# An antibody against the ferredoxin of naphthalene 1,2-dioxygenase

The binder covers a surface of strands and loops where hydrophobic side chains lie among acids and histidines. This surface belongs to the ferredoxin component of the naphthalene 1,2-dioxygenase/salicylate 5-hydroxylase systems.

Target: MSKWIYALQAEQLPEGKTSAVKVGGQSILLARVAGHVYALHNECPHLGCPLHRGRLDGFLLQCPCHDWVFDLRSGEFTIAPEIKIPVFPVREERGEILLKTGGE

Starting antibody Fv: VH: EVQLVQSGAEVKKPGASVKVSCKASGYTFTDYVIHWVRQAPGQGLEWIGYILPFMGITTYRRKFQGRVTMTADTSTSTVYMELSSLRSEDTAVYYCARFGQTITRGHGFDYWGQGTLVTVSS VL: DVQVTQSPSSLSASVGDRVTITCRSSQSLVGGNGKYRLSWYLHKPGKAPQLLIYEASNRASGVPDRFSGSGSGTDFTLTISSLQPEDFATYYCQQSISTPLTFGQGTKVEIK

Structure prediction before any mutation:
């Protein structure tokens, strides 16, 4: 059974910004877009580059190393959606960002 | 500079197969998706499908499913498109093209091969 | 599937004319970053297609200023402000919001 785990203070993730956190033994990318927080595995499936260092444009996240672009909402590589970064449930309560990283 | 160089023209009979090559240079081959597009005489451009060479992942337009196979050889930076059970309506110029989809460089087919004429006649 | 339809299918024009070509999509082409996944190509017989415009309004590298793109949502326009001899060609719009990627039927621009 997965549980909600504290990831970050909400004030530490402003609109249009990304951050990396360690939760449940995993590096997780967090991004705030249009007031909502998105959480993805912080590793490009191409060669493992840390995605939080990438460029964010709307819901699109470009890997910093090799120009692969992913949609934050689905985790999908935008031109080959068979490639997908794991996405995680997120909620924001009482000024805190919480994640579920539990075992699929 | 980025270049896509295709194999030469082919003449085939109905029922045969054709395999067109597209050799890439001037960029990291495994970073980009390669698409195939054709133009039959008097017709517009028609998308066939793509291959992601890094993983060998392919997607084909439904009308070509079962007749088209795309492969890649990373050691030679070359993609191949094989079209089987050829018909006269498959007579066309076949292009490979790189799709640039980055936040900073825009989106579209930014580099194209020179084209390969495939003629299917009895 | 997303369809894109061009108008007109052909036109005749003289050097120096302003030319306008329209492209209509069956669905919105807005991408995840608010930009439109619509591109324009120039194609001459015996040559590979050439990218002119990406994301509806951005000129590709090396494309002259006389080419411009505009539009939003489902309705897009390519404009050539002063037609040059080398601009007599067939022009295609193309959507990249979803597979299968689809092209308009083309607009042939012929010398008058």
């Amino acid at each position: 059974m997965s549980k909600w785990i504290y990831a970050l203070q909400a004030e530490q993730l402003p609109e249009g910004k990304t951050s990396a956190v360690k939760v449940g033994g995993q590096s997780i990318l967090l991004a705030r877009v249009a007031g909502h927080v998105y959480a993805l595995h912080n590793e490009c499936p191409h060669l493992g580059c840390p995605l939080h260092r990438g460029r964010l444009d709307g819901f699109l996240l470009q890997c910093p190393c090799h120009d692969w672009v992913f949609d934050l909402r689905s985790g999908e590589f935008t031109i080959a959606p068979e490639i997908k970064i794991p996405v995680f449930p997120v909620r924001e309560e009482r000024g805190e960002i919480l994640l579920k990283t539990g075992g699929e | 500079e980025v270049q896509l160089v295709q194999s030469g023209a082919e003449v085939k009979k109905p029922g045969a197969s054709v395999k067109v090559s597209c050799k890439a240079s001037g960029y990291t081959f495994t970073d980009y998706v390669i698409h195939w597009v054709r133009q039959a005489p008097g017709q517009g451009l028609e998308w066939i499908g793509y291959i992601l060479p890094f993983m060998g992942i392919t997607t084909y337009r439904r009308k070509f499913q079962g007749r088209v196979t795309m492969t890649a050889d990373t050691s030679t930076s070359t993609v191949y498109m094989e079209l089987s059970s050829l018909r006269s309506e498959d007579t066309a110029v076949y292009y490979c093209a790189r799709f640039g989809q980055t936040i900073t460089r825009g989106h579209g087919f930014d580099y194209w091969g020179q084209g390969t004429l495939v003629t299917v006649s009895s | 599937d997303v369809q894109v339809t061009q108008s007109p299918s052909s036109l005749s024009a003289s050097v120096g004319d302003r030319v306008t070509i329209t492209c209509r999509s069956s669905q919105s082409l807005v991408g995840g970053n608010g930009k439109y996944r619509l591109s324009w190509y120039l194609h001459k017989p015996g040559k590979a297609p050439q990218l002119l415009i990406y994301e509806a309004s951005n000129r590709a590298s090396g494309v002259p200023d006389r080419f411009s793109g505009s539009g939003s949502g489902t309705d897009f326009t390519l404009t050539i402000s002063s037609l040059q001899p080398e601009d007599f060609a067939t022009y295609y719009c193309q959507q990249s919001i979803s597979t299968p990627l689809t092209f308009g039927q083309g607009t042939k621009v012929e010398i008058k």

Numbering runs sequentially along each chain. All structures and binding changes here are predictions, not measurements. Each design modifies the incumbent, the best so far.

## 1. Heavy 33 and 59

Heavy V33 rests against target I79, and heavy T59 hydrogen-bonds to target E82. What do V33→Y and T59→I do?

They are predicted to destabilize the complex, and no reliable pose emerges. Tyrosine may crowd the site, and isoleucine lacks the bonding hydroxyl.

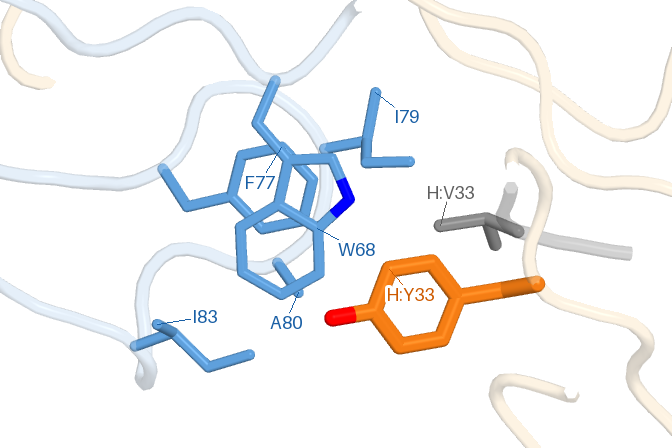
Heavy V33→Y near target W68 and I79, with the old side chain gray, the new orange and target residues blue. Dashes in these pictures mark polar contacts in a single prediction; the text follows the consensus of the predictions, so the two can differ.

## 2. Heavy 101 and 102

Heavy Q101 hydrogen-bonds to target T78 and touches I79, while heavy T102 meets target D67. How do Q101→P and T102→G fare?

The pair is predicted to be deleterious. Its contacts are uncertain, but proline beside glycine could reshape CDR-H3.

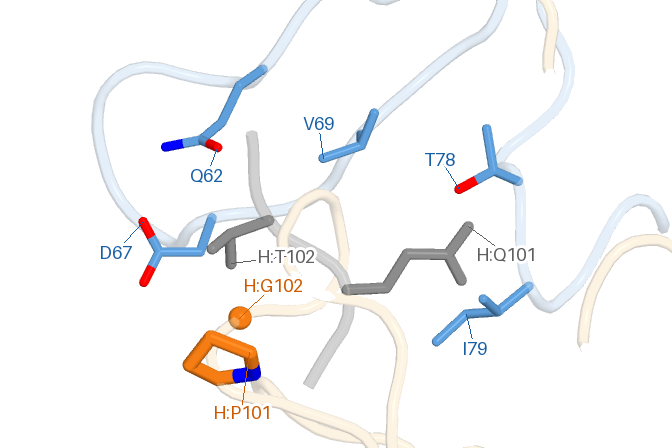
Heavy Q101→P and T102→G, overlaid on the earlier pose near target D67, T78 and I79.

## 3. Heavy 55 and 57

Heavy M55 and I57 both touch target I83, and the latter also reaches target E82. What follows from M55→N and I57→V?

Destabilization is predicted, without a dependable structure. The two changes together may leave target I83 with too little hydrophobic cover.

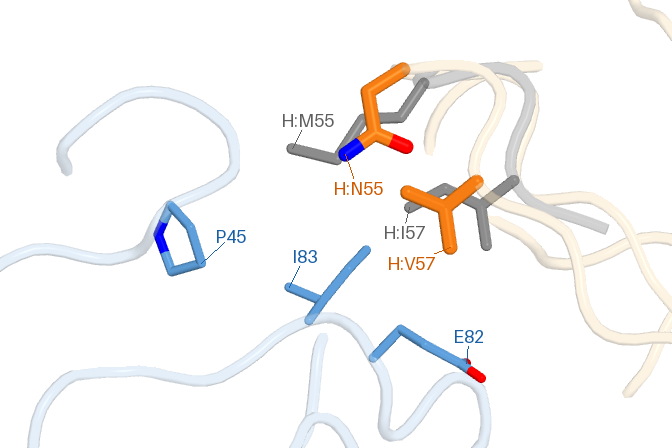
Heavy M55→N and I57→V near target P45, E82 and I83.

## 4. Heavy 55 and light 37

Heavy M55 lies against target I83, and light R37 grazes target L60. What about M55→W with R37→V?

This design is predicted to be deleterious. Its pose is unresolved, though rigid tryptophan may fit less easily than flexible methionine.

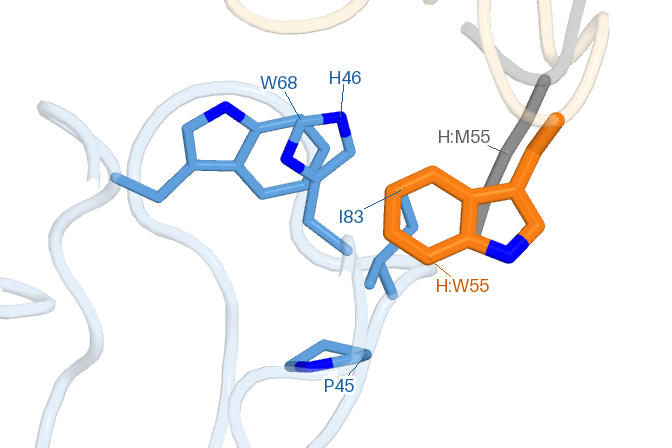
Heavy M55→W near target P45, W68 and I83.

## 5. Heavy 101 and 102

What if heavy Q101→G and T102→G remove the side chains that meet target T78, I79 and D67?

The changes are predicted to destabilize the complex. No new contacts can be assigned; consecutive glycines may make the loop too mobile.

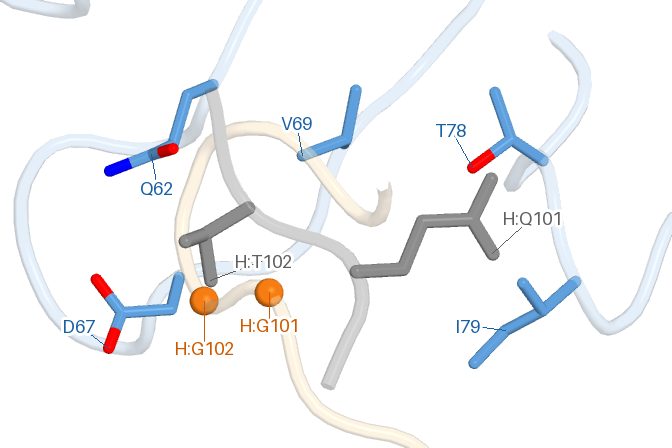
Heavy Q101→G and T102→G, overlaid on the earlier pose near target D67, T78 and I79.

## 6. Heavy 102 and light 33

Heavy T102 touches target D67, while light N33 hydrogen-bonds to target D57 and contacts L60. How do T102→L and N33→R compare?

They are predicted to be deleterious, with no settled pose. Arginine complements an acid in charge, but may be too long to replace asparagine here.

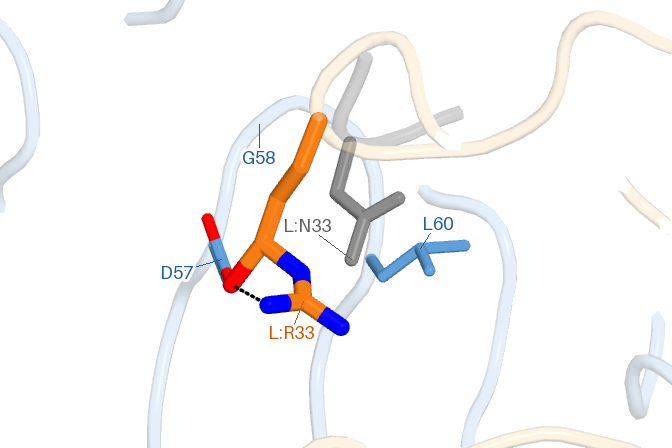
Light N33→R near target D57, G58 and L60.

## 7. Heavy 52 and 104

Heavy L52 nestles against target W68 and I83, and heavy T104 brushes target R55 and Q62. What comes of L52→P and T104→D?

The prediction is a less stable complex of uncertain geometry. Proline plausibly sacrifices hydrophobic contact and strains CDR-H2.

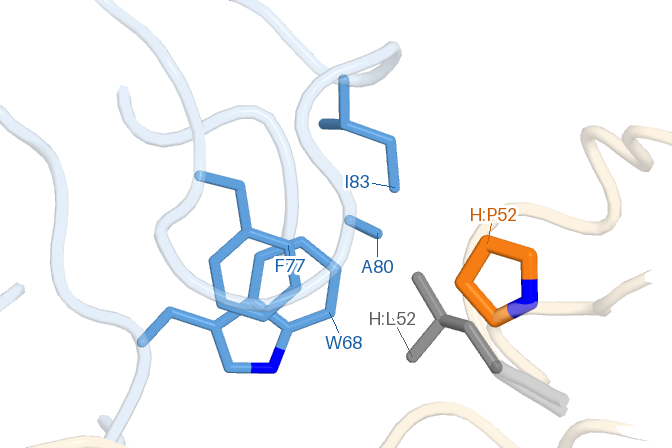
Heavy L52→P near target W68, A80 and I83.

## 8. Heavy 54 and 103

Heavy F54 contacts target H46, L47 and W68. Heavy I103 meets target R55, D57 and Q62, its backbone hydrogen-bonding to the last. What do F54→W and I103→Y bring?

Together they are predicted to be deleterious. Either larger side chain might overfill its site, though no trustworthy pose confirms this.

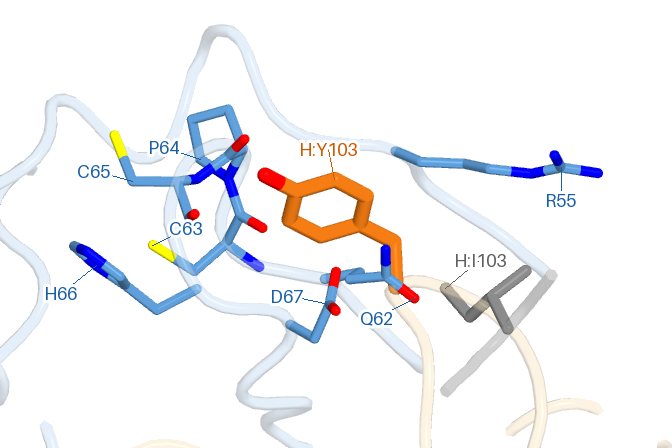
Heavy I103→Y, overlaid on the earlier pose near target R55, Q62 and D67.

## 9. Heavy 32 and 99

Heavy Y32 hydrogen-bonds to target D67, and heavy F99 leans on target I79. What happens with Y32→L and F99→Y?

The pair is predicted to destabilize the complex, leaving its contacts unclear. Losing one bonding hydroxyl and placing another beside a nonpolar residue could both cost.

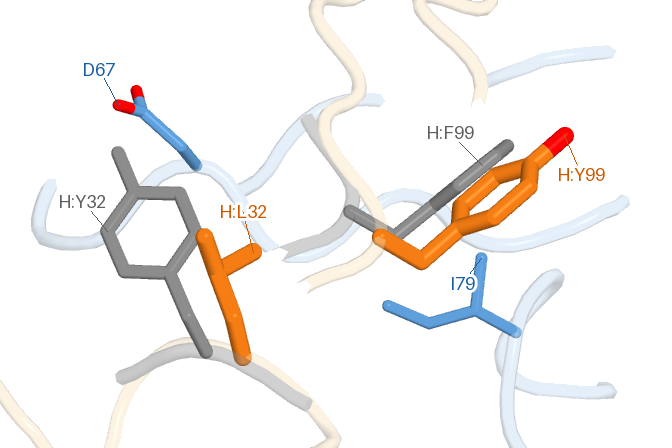
Heavy Y32→L and F99→Y near target D67 and I79.

## 10. Heavy 50 and 101

Heavy Y50 touches target A80 and hydrogen-bonds to E82, while heavy Q101 engages target T78 and I79. How do Y50→L and Q101→K perform?

They are predicted to be deleterious, so the start remains the incumbent. The pose is uncertain, but leucine cannot keep tyrosine's bond, and lysine may bury a charge.

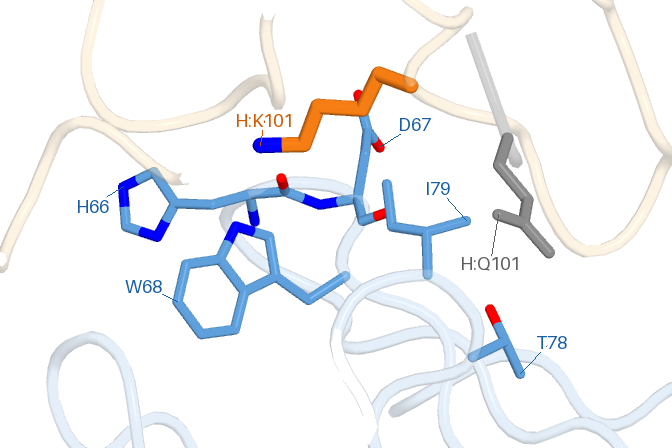
Heavy Q101→K, overlaid on the earlier pose near target D67, T78 and I79.

## 11. Heavy 31 and 102

Heavy D31 touches target H66 and hydrogen-bonds to target H46 and, through backbone, W68. Heavy T102 contacts target D67. What about D31→S with T102→G?

This pair is predicted to be beneficial and becomes the incumbent. Serine keeps only the bond to target W68, and heavy M55 leaves target I83. However, heavy G102 forms a backbone-to-backbone hydrogen bond with target D67, and heavy Q101 bonds to the backbone of target H66. Glycine may let the loop settle closer, though neither change is tested alone.

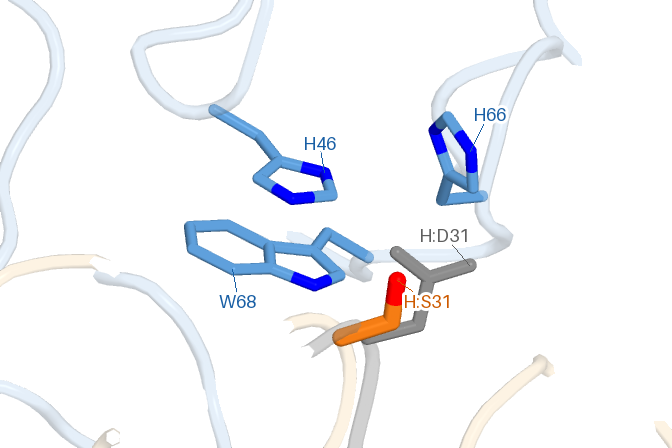
Heavy D31→S near target H46, H66 and W68.

## 12. Heavy 50 and light 99

Heavy Y50 meets target A80 and bonds to E82, whereas light T99 has no lasting target contact. What do Y50→F and T99→H do?

Strong destabilization is predicted, with no reliable pose. The missing hydroxyl is a likely cause, but the histidine may contribute.

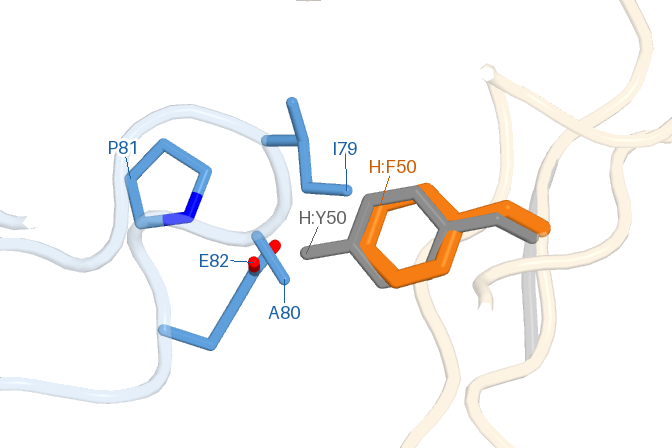
Heavy Y50→F near target A80, P81 and E82.

## 13. Heavy 31 and 107

Heavy S31 has a backbone hydrogen bond to target W68, and heavy H107 makes no consistent target contact. How do S31→D and H107→Y fare?

They are predicted to stabilize the complex greatly, and both carry forward. Aspartate regains its bond to target H46, while tyrosine hydrogen-bonds to target T78 and lies against T78 and I79. Heavy F54, Q101 and I103 gain contact with target W68, D67 and R55 respectively, although the bond to target H66 disappears. Anchoring two target loops probably explains the joint gain.

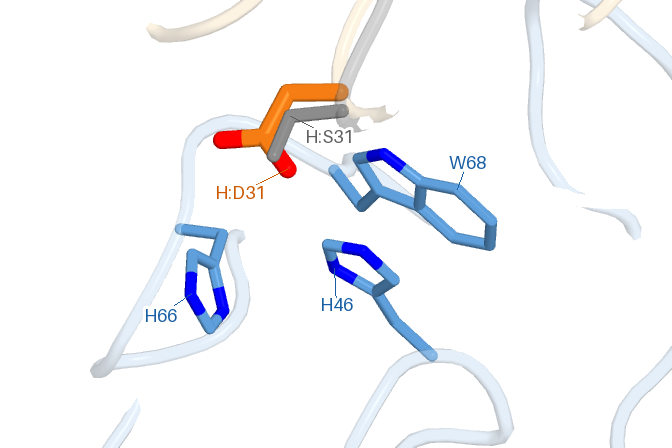
Heavy S31→D near target H46, H66 and W68.

## 14. Heavy 57 and 101

Heavy I57 touches target E82 and I83, and heavy Q101 now rests on target D67 and I79. What follows from I57→V and Q101→L?

The changes are predicted to be highly beneficial, giving a new incumbent. Valine retains only target E82, and leucine merely skims target H66 through V69 and I79. Heavy D31, L52 and F54 pick up target H66, I83 and L47 respectively. Meanwhile heavy F54 loses target W68, heavy I103 loses target R55, and heavy G102 loses its backbone bond. These exchanges do not readily explain so large a gain.

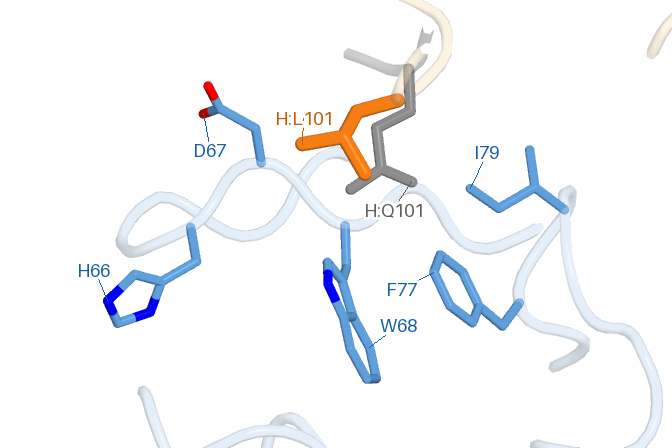
Heavy Q101→L near target H66, D67, W68 and I79.

## 15. Heavy 50 and 54

Heavy Y50 contacts target A80 and bonds to E82, while heavy F54 covers target H46 and L47. What comes of Y50→D and F54→N?

A strongly deleterious effect is predicted, and the pose is unresolved. Both aromatic rings vanish, and aspartate may repel target E82.

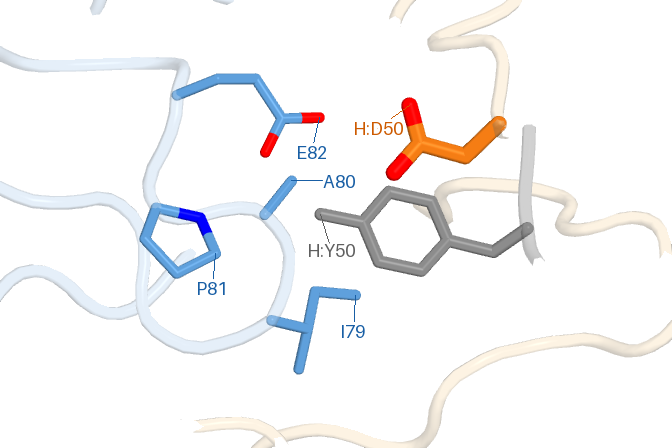
Heavy Y50→D near target A80, P81 and E82.

## 16. Heavy 103 and light 33

Heavy I103 sits against target Q62 and V69, while light N33 bonds to target D57 and touches L60. What happens with I103→L and N33→V?

They are predicted to destabilize the complex severely, with no dependable structure. Valine cannot supply asparagine's hydrogen bond, and leucine's different branching may fit poorly.

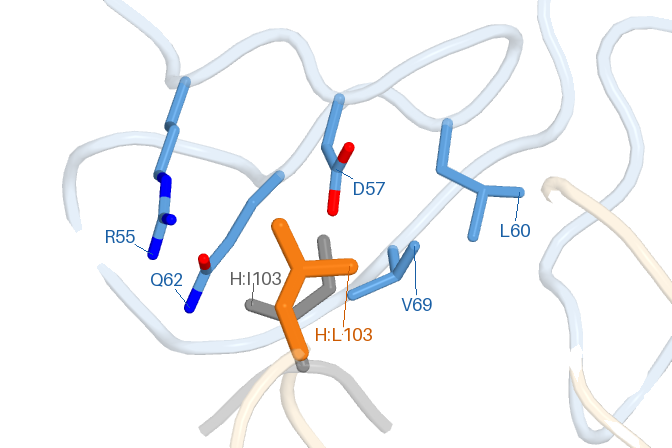
Heavy I103→L near target R55, Q62 and V69.

## What the predictions favor

Design 14 is best overall. It carries heavy I57→V, Q101→L, T102→G and H107→Y, and is predicted to form a far more stable complex than the start.

Final sequence: VH: EVQLVQSGAEVKKPGASVKVSCKASGYTFTDYVIHWVRQAPGQGLEWIGYILPFMGVTTYRRKFQGRVTMTADTSTSTVYMELSSLRSEDTAVYYCARFGLGITRGYGFDYWGQGTLVTVSS VL: DVQVTQSPSSLSASVGDRVTITCRSSQSLVGGNGKYRLSWYLHKPGKAPQLLIYEASNRASGVPDRFSGSGSGTDFTLTISSLQPEDFATYYCQQSISTPLTFGQGTKVEIK

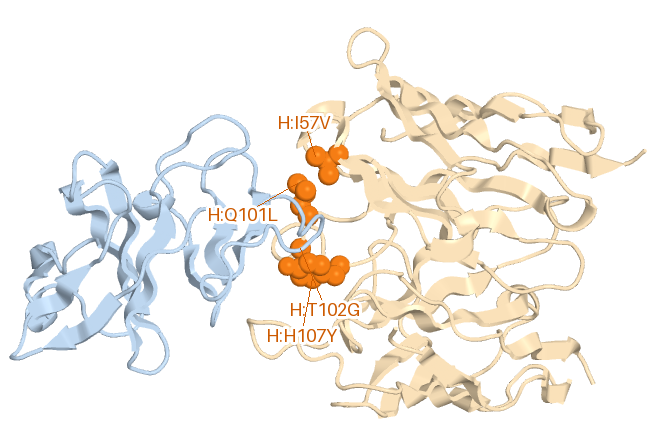
The final complex, with the target pale blue, the binder pale orange and side chains that differ from the start as orange spheres.

The predictions favor hydrophobic cover: heavy V33, F99 and Y107 on target I79, heavy L52 and M55 on target I83, heavy F54 on target H46 and L47, and heavy I103 on target Q62 and V69.

They also favor hydrogen-bonding side chains around that cover: heavy D31 for target H46, the hydroxyls of heavy Y50 and T59 for target E82, heavy T104 for target Q62, heavy Y107 for target T78, and light N33 for target D57.

Heavy G102 does well after glutamine or leucine, but not after proline or glycine, and heavy V57 likewise depends on its companion change. Since all changes come in pairs, single-position lessons remain inferences. With that caution, the predictions argue against removing the bonding partners of target E82 and D57, putting proline at heavy 52 or 101, or placing bulkier rings at heavy 33, 54, 55 or 103.